Student: The target is D-ribose pyranase from Bacillus anthracis: MKKHGVLNSEIAAVLASLGHTDTIVIADCGLPIPDGVKRIDLAVEIGKPSFLDVLQVVADDMAIEKVTLAEEVINNNAEVNKEIELKLIEPAFEYVCHEQFKEHTKKAKAIIRTGEATPYANVILHAGVIF

The starting design is an 80-residue minibinder: MNRRERDRARAAALRRALRRLRRMRRRREYGGLQAAIREPIRIVKKYGDPGEESSRLIRAIRAEIQLIKQQEREARAANQ

Predicted structure:
């Protein structure tokens, strides 16, 4: 049994395969997932699992150099935006409009869908290196 | 340690980390960045919603980290 890190086998496999600058997405339950992008659906019901719980587990097991958020989150979900900023101290932050955010998700190696039902609770995580 | 003492200790640790990072940038010392941010990362992960001062310090630390990384990239480019 794993002693540390992500227990979910699909997430663990994706994280282990990431190259520098590859991306993954952690999404609320409403974010459209583009055709051809791997869907890792964790949603059990509305609110479960939360976006922030999944983010914490992934960020503890992934080298992240940059994050991208929809700029709409700043004013429409300030609490989630604040928590993302405070939990991710090393990565650079980039804010883009939600439509551009959705375009960027087309290149993601996977999109992890949560049960989060608050607006704009989505993040693109850009893989960094440990060296 | 009570909640107020933990919050003060958190802010103090974050201030020390920020001073260390600013010194590293001034001296163009790019090695050891991961060691310098280990304590801030641990503190942020351990505690929930920090107070306003800790929030400002975390944002300042992030900004300093990016300035250090940018300076290192520029220094590497200048050596070509």
């Amino acid at each position: 049994m794993k002693k540390h890190g992500v227990l979910n086998s699909e997430i663990a496999a994706v994280l282990a395969s990431l190259g520098h600058t590859d991306t993954i997405v952690i999404a609320d339950c409403g974010l459209p997932i583009p055709d051809g992008v791997k869907r890792i659906d964790l949603a059990v019901e509305i609110g479960k699992p939360s976006f922030l719980d999944v983010l914490q587990v992934v960020a503890d097991d992934m080298a992240i150099e940059k994050v991208t958020l929809a700029e709409e989150v700043i004013n429409n979900n300030a609490e989630v935006n604040k928590e993302i900023e405070l939990k991710l101290i090393e990565p650079a932050f980039e804010y883009v409009c939600h439509e551009q955010f959705k375009e960027h998700t087309k290149k993601a190696k996977a999109i992890i869908r949560t049960g989060e039902a608050t607006p704009y609770a989505n993040v693109i995580l850009h893989a960094g290196v440990i060296f | 340690m009570n909640r107020r003492e933990r919050d003060r200790a958190r802010a103090a640790a974050l201030r020390r980390a920020l001073r260390r990072l600013r010194r590293m940038r001034r001296r163009r010392e790019y090695g050891g960045l991961q060691a310098a941010i280990r304590e801030p990362i641990r503190i942020v992960k351990k505690y929930g919603d920090p107070g306003e001062e800790s929030s400002r310090l975390i944002r300042a630390i992030r900004a300093e980290i990016q300035l250090i990384k940018q300076q290192e990239r520029e220094a590497r480019a200048a050596n070509q």

Where does it sit?

Tutor: On a target stretch running from a helix (Lys82, Glu83, Glu85, Leu86) through a loop (Leu88 to Pro91) into a strand (Ala92, Phe93). All structures and binding effects here are computed, and none is measured.

Student: Binder Asp49 forms a salt bridge with target Lys82, near the like-charged Glu83. Binder Gln66 hydrogen-bonds to the target's Glu90 backbone and touches Ala92. Does Asp49Thr+Gln66Ile improve affinity?

Tutor: No, predicted affinity is far poorer, with no reliable pose. Losing either polar contact could be responsible. The starting design remains the current lead.

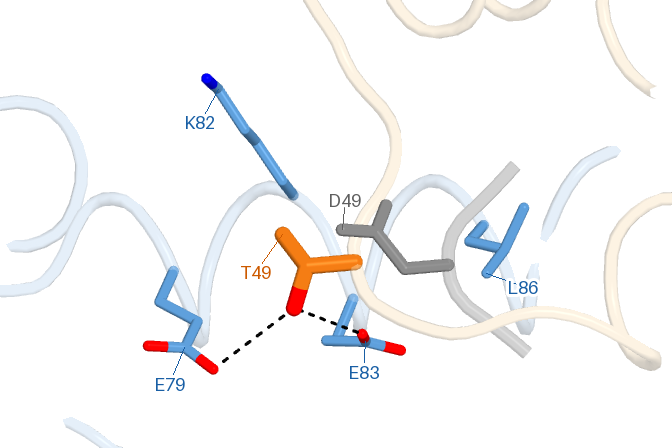
Asp49Thr, with the old side chain gray, the new one orange, and target Glu79, Lys82, Glu83 and Leu86 blue. In every panel, a dashed line is a polar contact in that particular model; only those that persist from model to model count as bonds in the text.

Student: Binder Gln34 hydrogen-bonds to target Glu90. Is Gln34Ile beneficial, detrimental or neutral?

Tutor: Detrimental, by prediction, and the binder's placement becomes uncertain. Isoleucine's side chain cannot hydrogen-bond, which probably explains the loss.

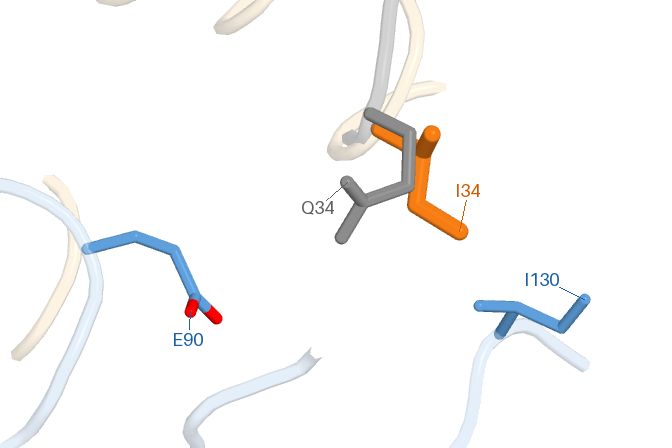
Gln34Ile with target Glu90 and Ile130.

Student: Binder Ile58 rests against target Leu86 and Ile89, while Gln66 meets target Glu90 and Ala92. Would Ile58Val+Gln66His strengthen the grip?

Tutor: No, the modelled grip is much weaker, and no clear pose emerges. Valine may leave a gap, or histidine may miss the backbone hydrogen bond, but their effects can't be separated.

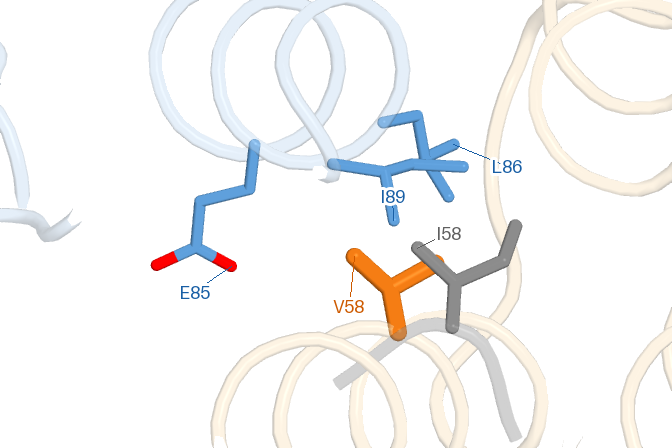
Ile58Val with target Glu85, Leu86 and Ile89.

Student: Binder Ile37 lies against target Glu90. Does Ile37Glu give better affinity?

Tutor: No, computed affinity falls steeply, leaving no trustworthy pose. A carboxylate here probably repels the target's glutamate and also sacrifices nonpolar packing.

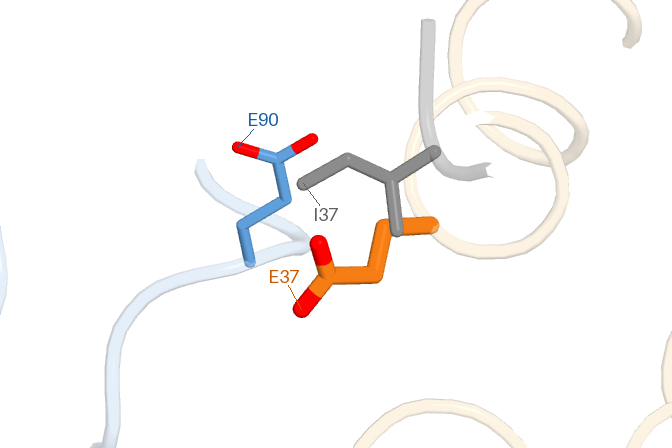
Ile37Glu with target Glu90.

Student: Binder Lys69 makes a salt bridge with target Glu90. How would you label Lys69Glu?

Tutor: Strongly detrimental in the prediction. The complex is too uncertain to read contacts from, but reversing the charge likely turns attraction into repulsion.

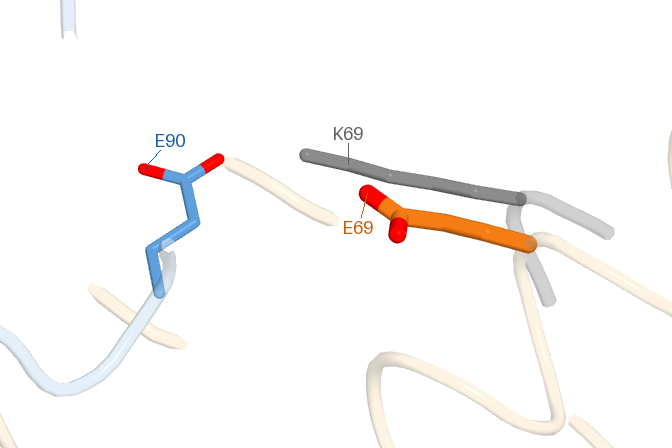
Lys69Glu with target Glu90.

Student: Binder Val44 contacts target Ile89. Would Val44Tyr tighten binding?

Tutor: No, binding is predicted to weaken, without a dependable pose. The aromatic ring may be too bulky for the space valine occupies.

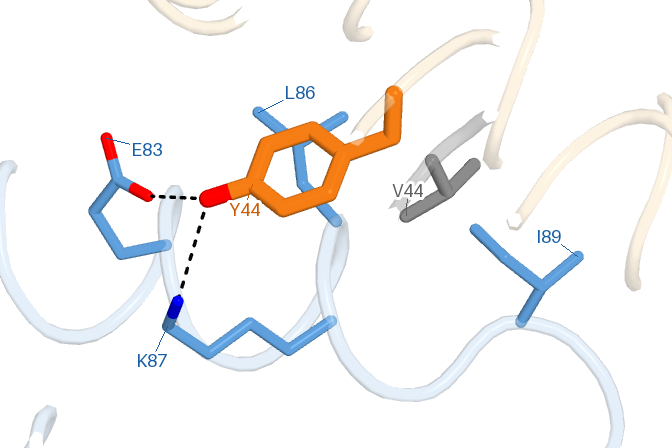
Val44Tyr with target Glu83, Leu86, Lys87 and Ile89.

Student: Back to binder Ile58, against target Leu86 and Ile89. Does Ile58Met raise affinity?

Tutor: No, expected affinity is poorer, and the placement is unclear. Methionine is also hydrophobic, so isoleucine's branched shape may matter.

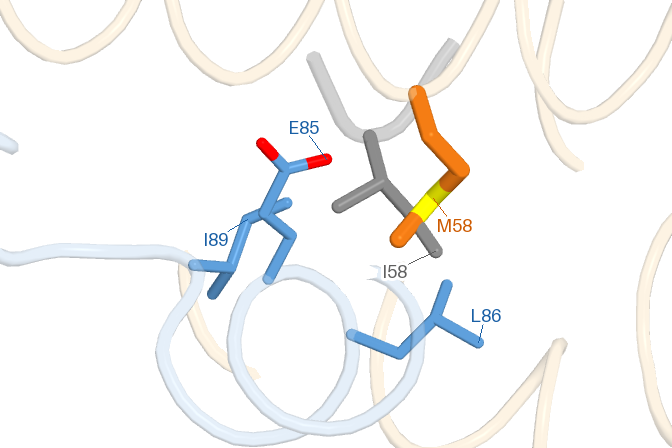
Ile58Met with target Glu85, Leu86 and Ile89.

Student: Binder Lys45 forms a salt bridge with target Asp60. Which label fits Lys45Glu?

Tutor: Neutral, as predicted, so the starting design stays the current lead. Glu45 has no stable target contact. Binder Arg62 gains packing and a backbone hydrogen bond at target Pro91 but stops packing against Glu85. The binder also loses Gln34's bond to target Glu90 and Ile58's contact with target Leu86. The bridge seems dispensable, or these shifts compensate.

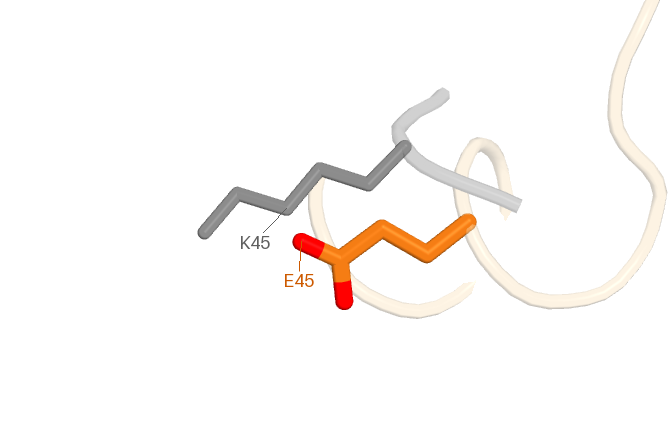
Lys45Glu, with the old binder laid onto the new pose and no target residue near enough to draw.

Student: Binder Pro40, in the second helix, only grazes target Ile89. Would Pro40Val strengthen the grip?

Tutor: Yes, the predicted grip is far stronger, making this the current lead. Val40 packs against target Ile89, and binder Pro50 against target Lys82. Some packing goes: binder Ile58's with target Leu86, and binder Arg62's with target Glu85 and Ile89. Valine probably covers Ile89 better, and replacing proline, which lacks a backbone NH, may steady the helix.

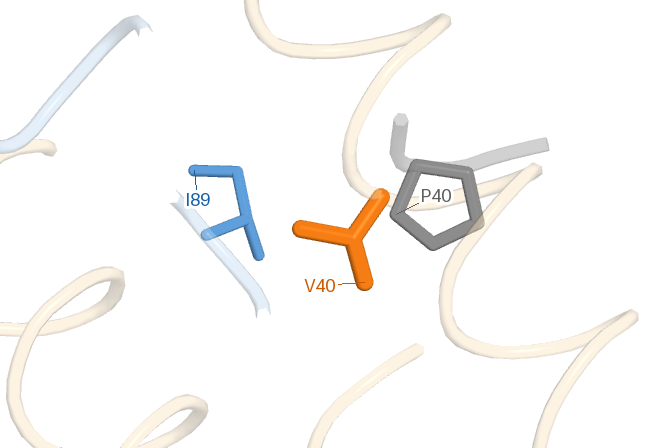
Pro40Val with target Ile89.

Student: With Val40 carried forward, binder Gln34 still hydrogen-bonds to target Glu90. Does Gln34Arg improve on the current lead's affinity?

Tutor: No, computed affinity is about equal, so Gln34 stays. Arginine forms a salt bridge with the same glutamate, apparently trading one adequate polar contact for another.

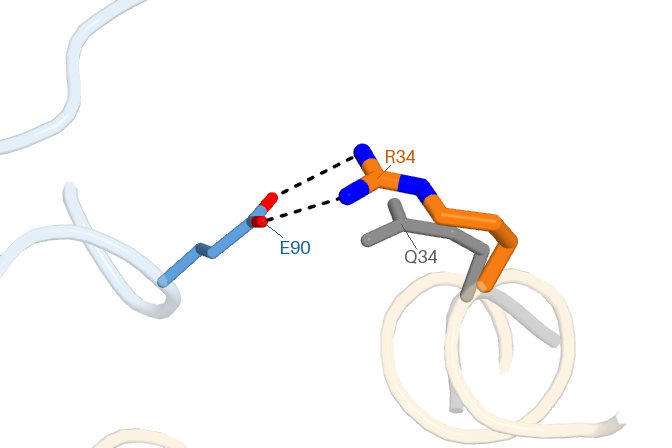
Gln34Arg with target Glu90.

Student: Binder Ile58 now only brushes target Glu85, Leu86 and Ile89. How do you label Ile58Met in this setting?

Tutor: Strongly detrimental, by prediction. Met58 reaches target Ile89, but binder Pro50 loses its backbone hydrogen bond to target Lys82, and binder Arg62 loses its bonds to the target's Leu88 and Ile89 backbone. The longer side chain may push its neighbours out of position.

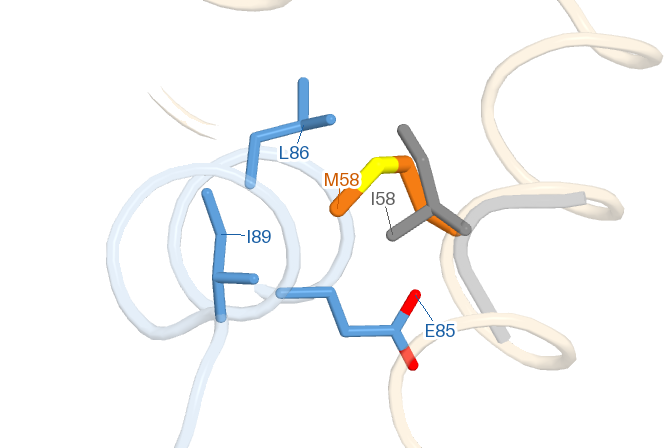
Ile58Met in the Val40 design, with target Glu85, Leu86 and Ile89.

Student: Binder Lys69 both packs and pairs its charge with target Glu90. Would Lys69Arg make the hold firmer?

Tutor: No, the modelled hold is far weaker. Arginine keeps both interactions, while binder Val40 loses its packing with target Ile89. That hints at a shifted fit, though the contacts don't fully explain so large a drop.

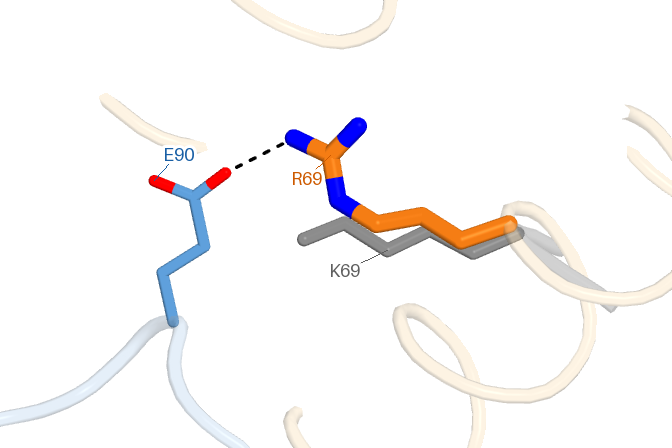
Lys69Arg with target Glu90.

Student: Binder Val40 sits against target Ile89. Does Val40Glu give better affinity?

Tutor: No, predicted affinity is much poorer, with no convincing pose. A charge probably suits this hydrophobic spot badly, so merely avoiding proline seems insufficient.

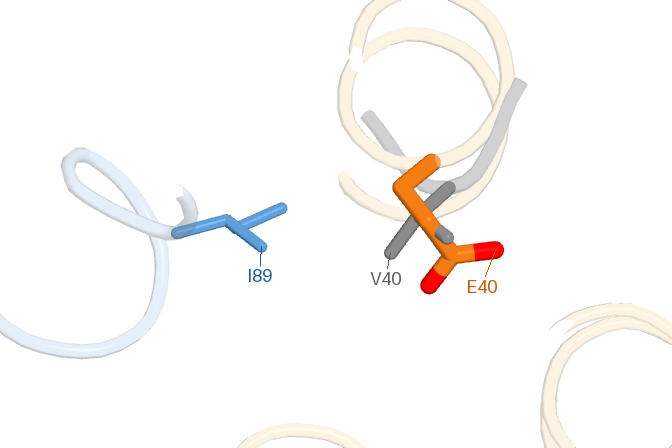
Val40Glu with target Ile89.

Student: Binder Ile41 touches target Ile89. Binder Pro50, in a loop, touches target Lys82 and Leu86 and has a backbone hydrogen bond to Lys82. Is Ile41Val+Pro50Ala beneficial, detrimental or neutral?

Tutor: Beneficial in the prediction, so both join Val40 in the current lead. Val41 still meets Ile89, and Ala50 gives up only the packing with Lys82. Binder Arg62 gains a hydrogen bond to the target's Pro91 backbone. Smaller residues may let the binder settle better, but neither substitution can be credited alone.

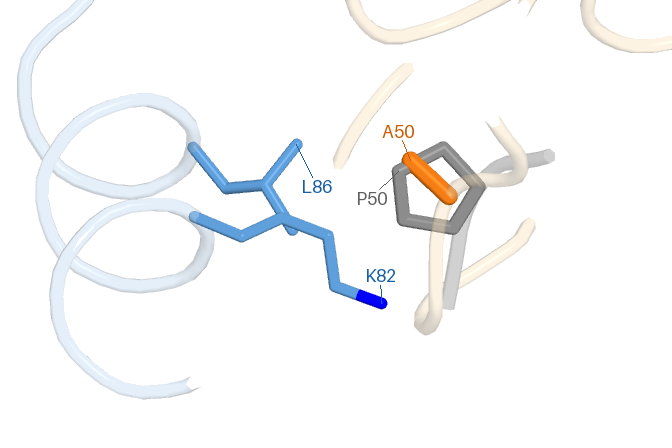
Pro50Ala with target Lys82 and Leu86.

Student: Binder Ile37 still leans on target Glu90. Would Ile37His strengthen binding?

Tutor: No, expected binding is far weaker, and the pose is unresolved. With glutamate also faring badly, this position appears to prefer aliphatic packing despite its charged neighbour.

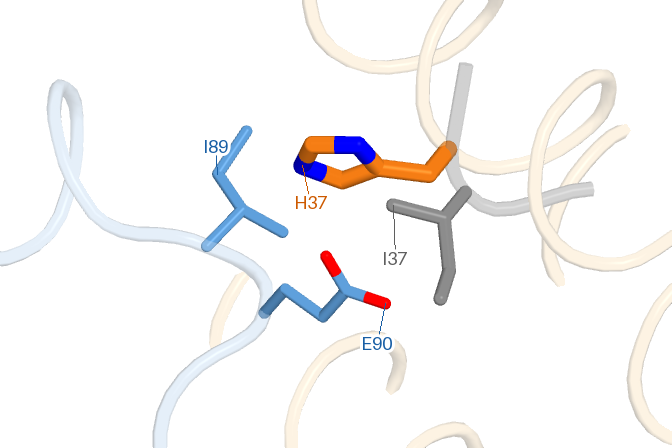
Ile37His with target Ile89 and Glu90.

Student: Binder Gln66 bonds to the target's Glu90 backbone and contacts Ala92. Does Gln66Tyr increase affinity?

Tutor: No, computed affinity is far poorer. Tyrosine loses the hydrogen bond and only skims Ala92. Its rigid ring probably cannot place a donor where glutamine's amide does.

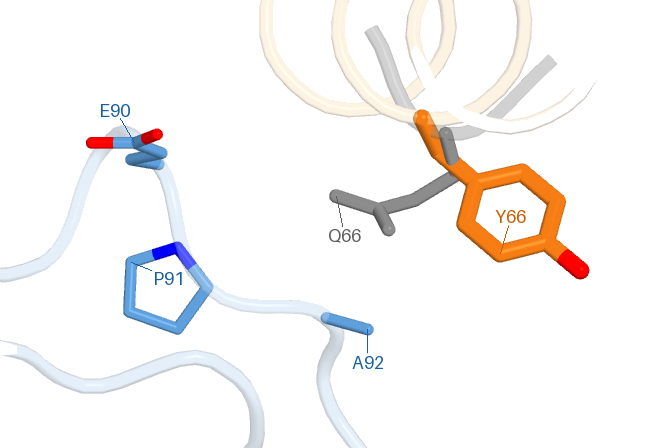
Gln66Tyr with target Glu90, Pro91 and Ala92.

Student: Binder Ser55, in the third helix, hardly reaches target Lys82. What label does Ser55Met get?

Tutor: Beneficial, by prediction, and it joins the current lead. Met55 lies across target Lys82, Glu85 and Leu86, likely filling space that serine leaves empty beside the leucine and the carbon stems of the charged residues.

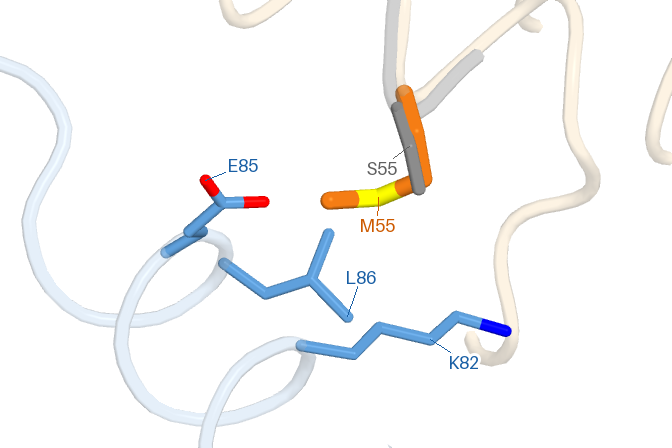
Ser55Met with target Lys82, Glu85 and Leu86.

Student: Which design ranks best overall?

Tutor: Pro40Val+Ile41Val+Pro50Ala+Ser55Met, which has a confidently modelled interface and is predicted to bind far better than the start: MNRRERDRARAAALRRALRRLRRMRRRREYGGLQAAIREVVRIVKKYGDAGEESMRLIRAIRAEIQLIKQQEREARAANQ

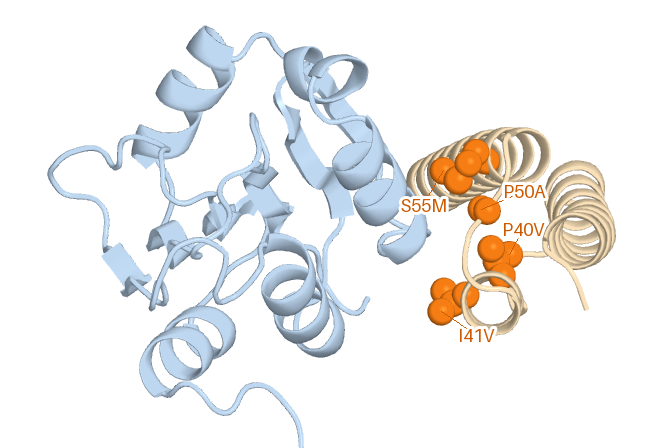
The final complex, with the target pale blue, the binder pale orange and side chains differing from the start as orange spheres.

Student: What does this target want from a binder?

Tutor: The predictions favor compact hydrophobic side chains around target Ile89 and Leu86, supplied by binder Val40, Val41, Val44 and Ala50, with the longer Met55 reaching the target helix. Around target Glu90, they favor binder Ile37 for packing, Lys69 for a salt bridge, Gln66 for the backbone, and glutamine or arginine at 34. The best design also uses Arg62 to hydrogen-bond to the target backbone at Glu85, Leu88 and Ile89, and pairs Asp49 with target Lys82 and Arg59 with target Glu85, though none of these three is varied alone.

On the binder, the predictions disfavor glutamate at 37, 40 or 69, histidine at 37, isoleucine at 34, proline at 40 and tyrosine at 44 or 66. Even the conservative Ile58Met and Lys69Arg fare poorly, which suggests that shape matters along with charge and hydrophobicity.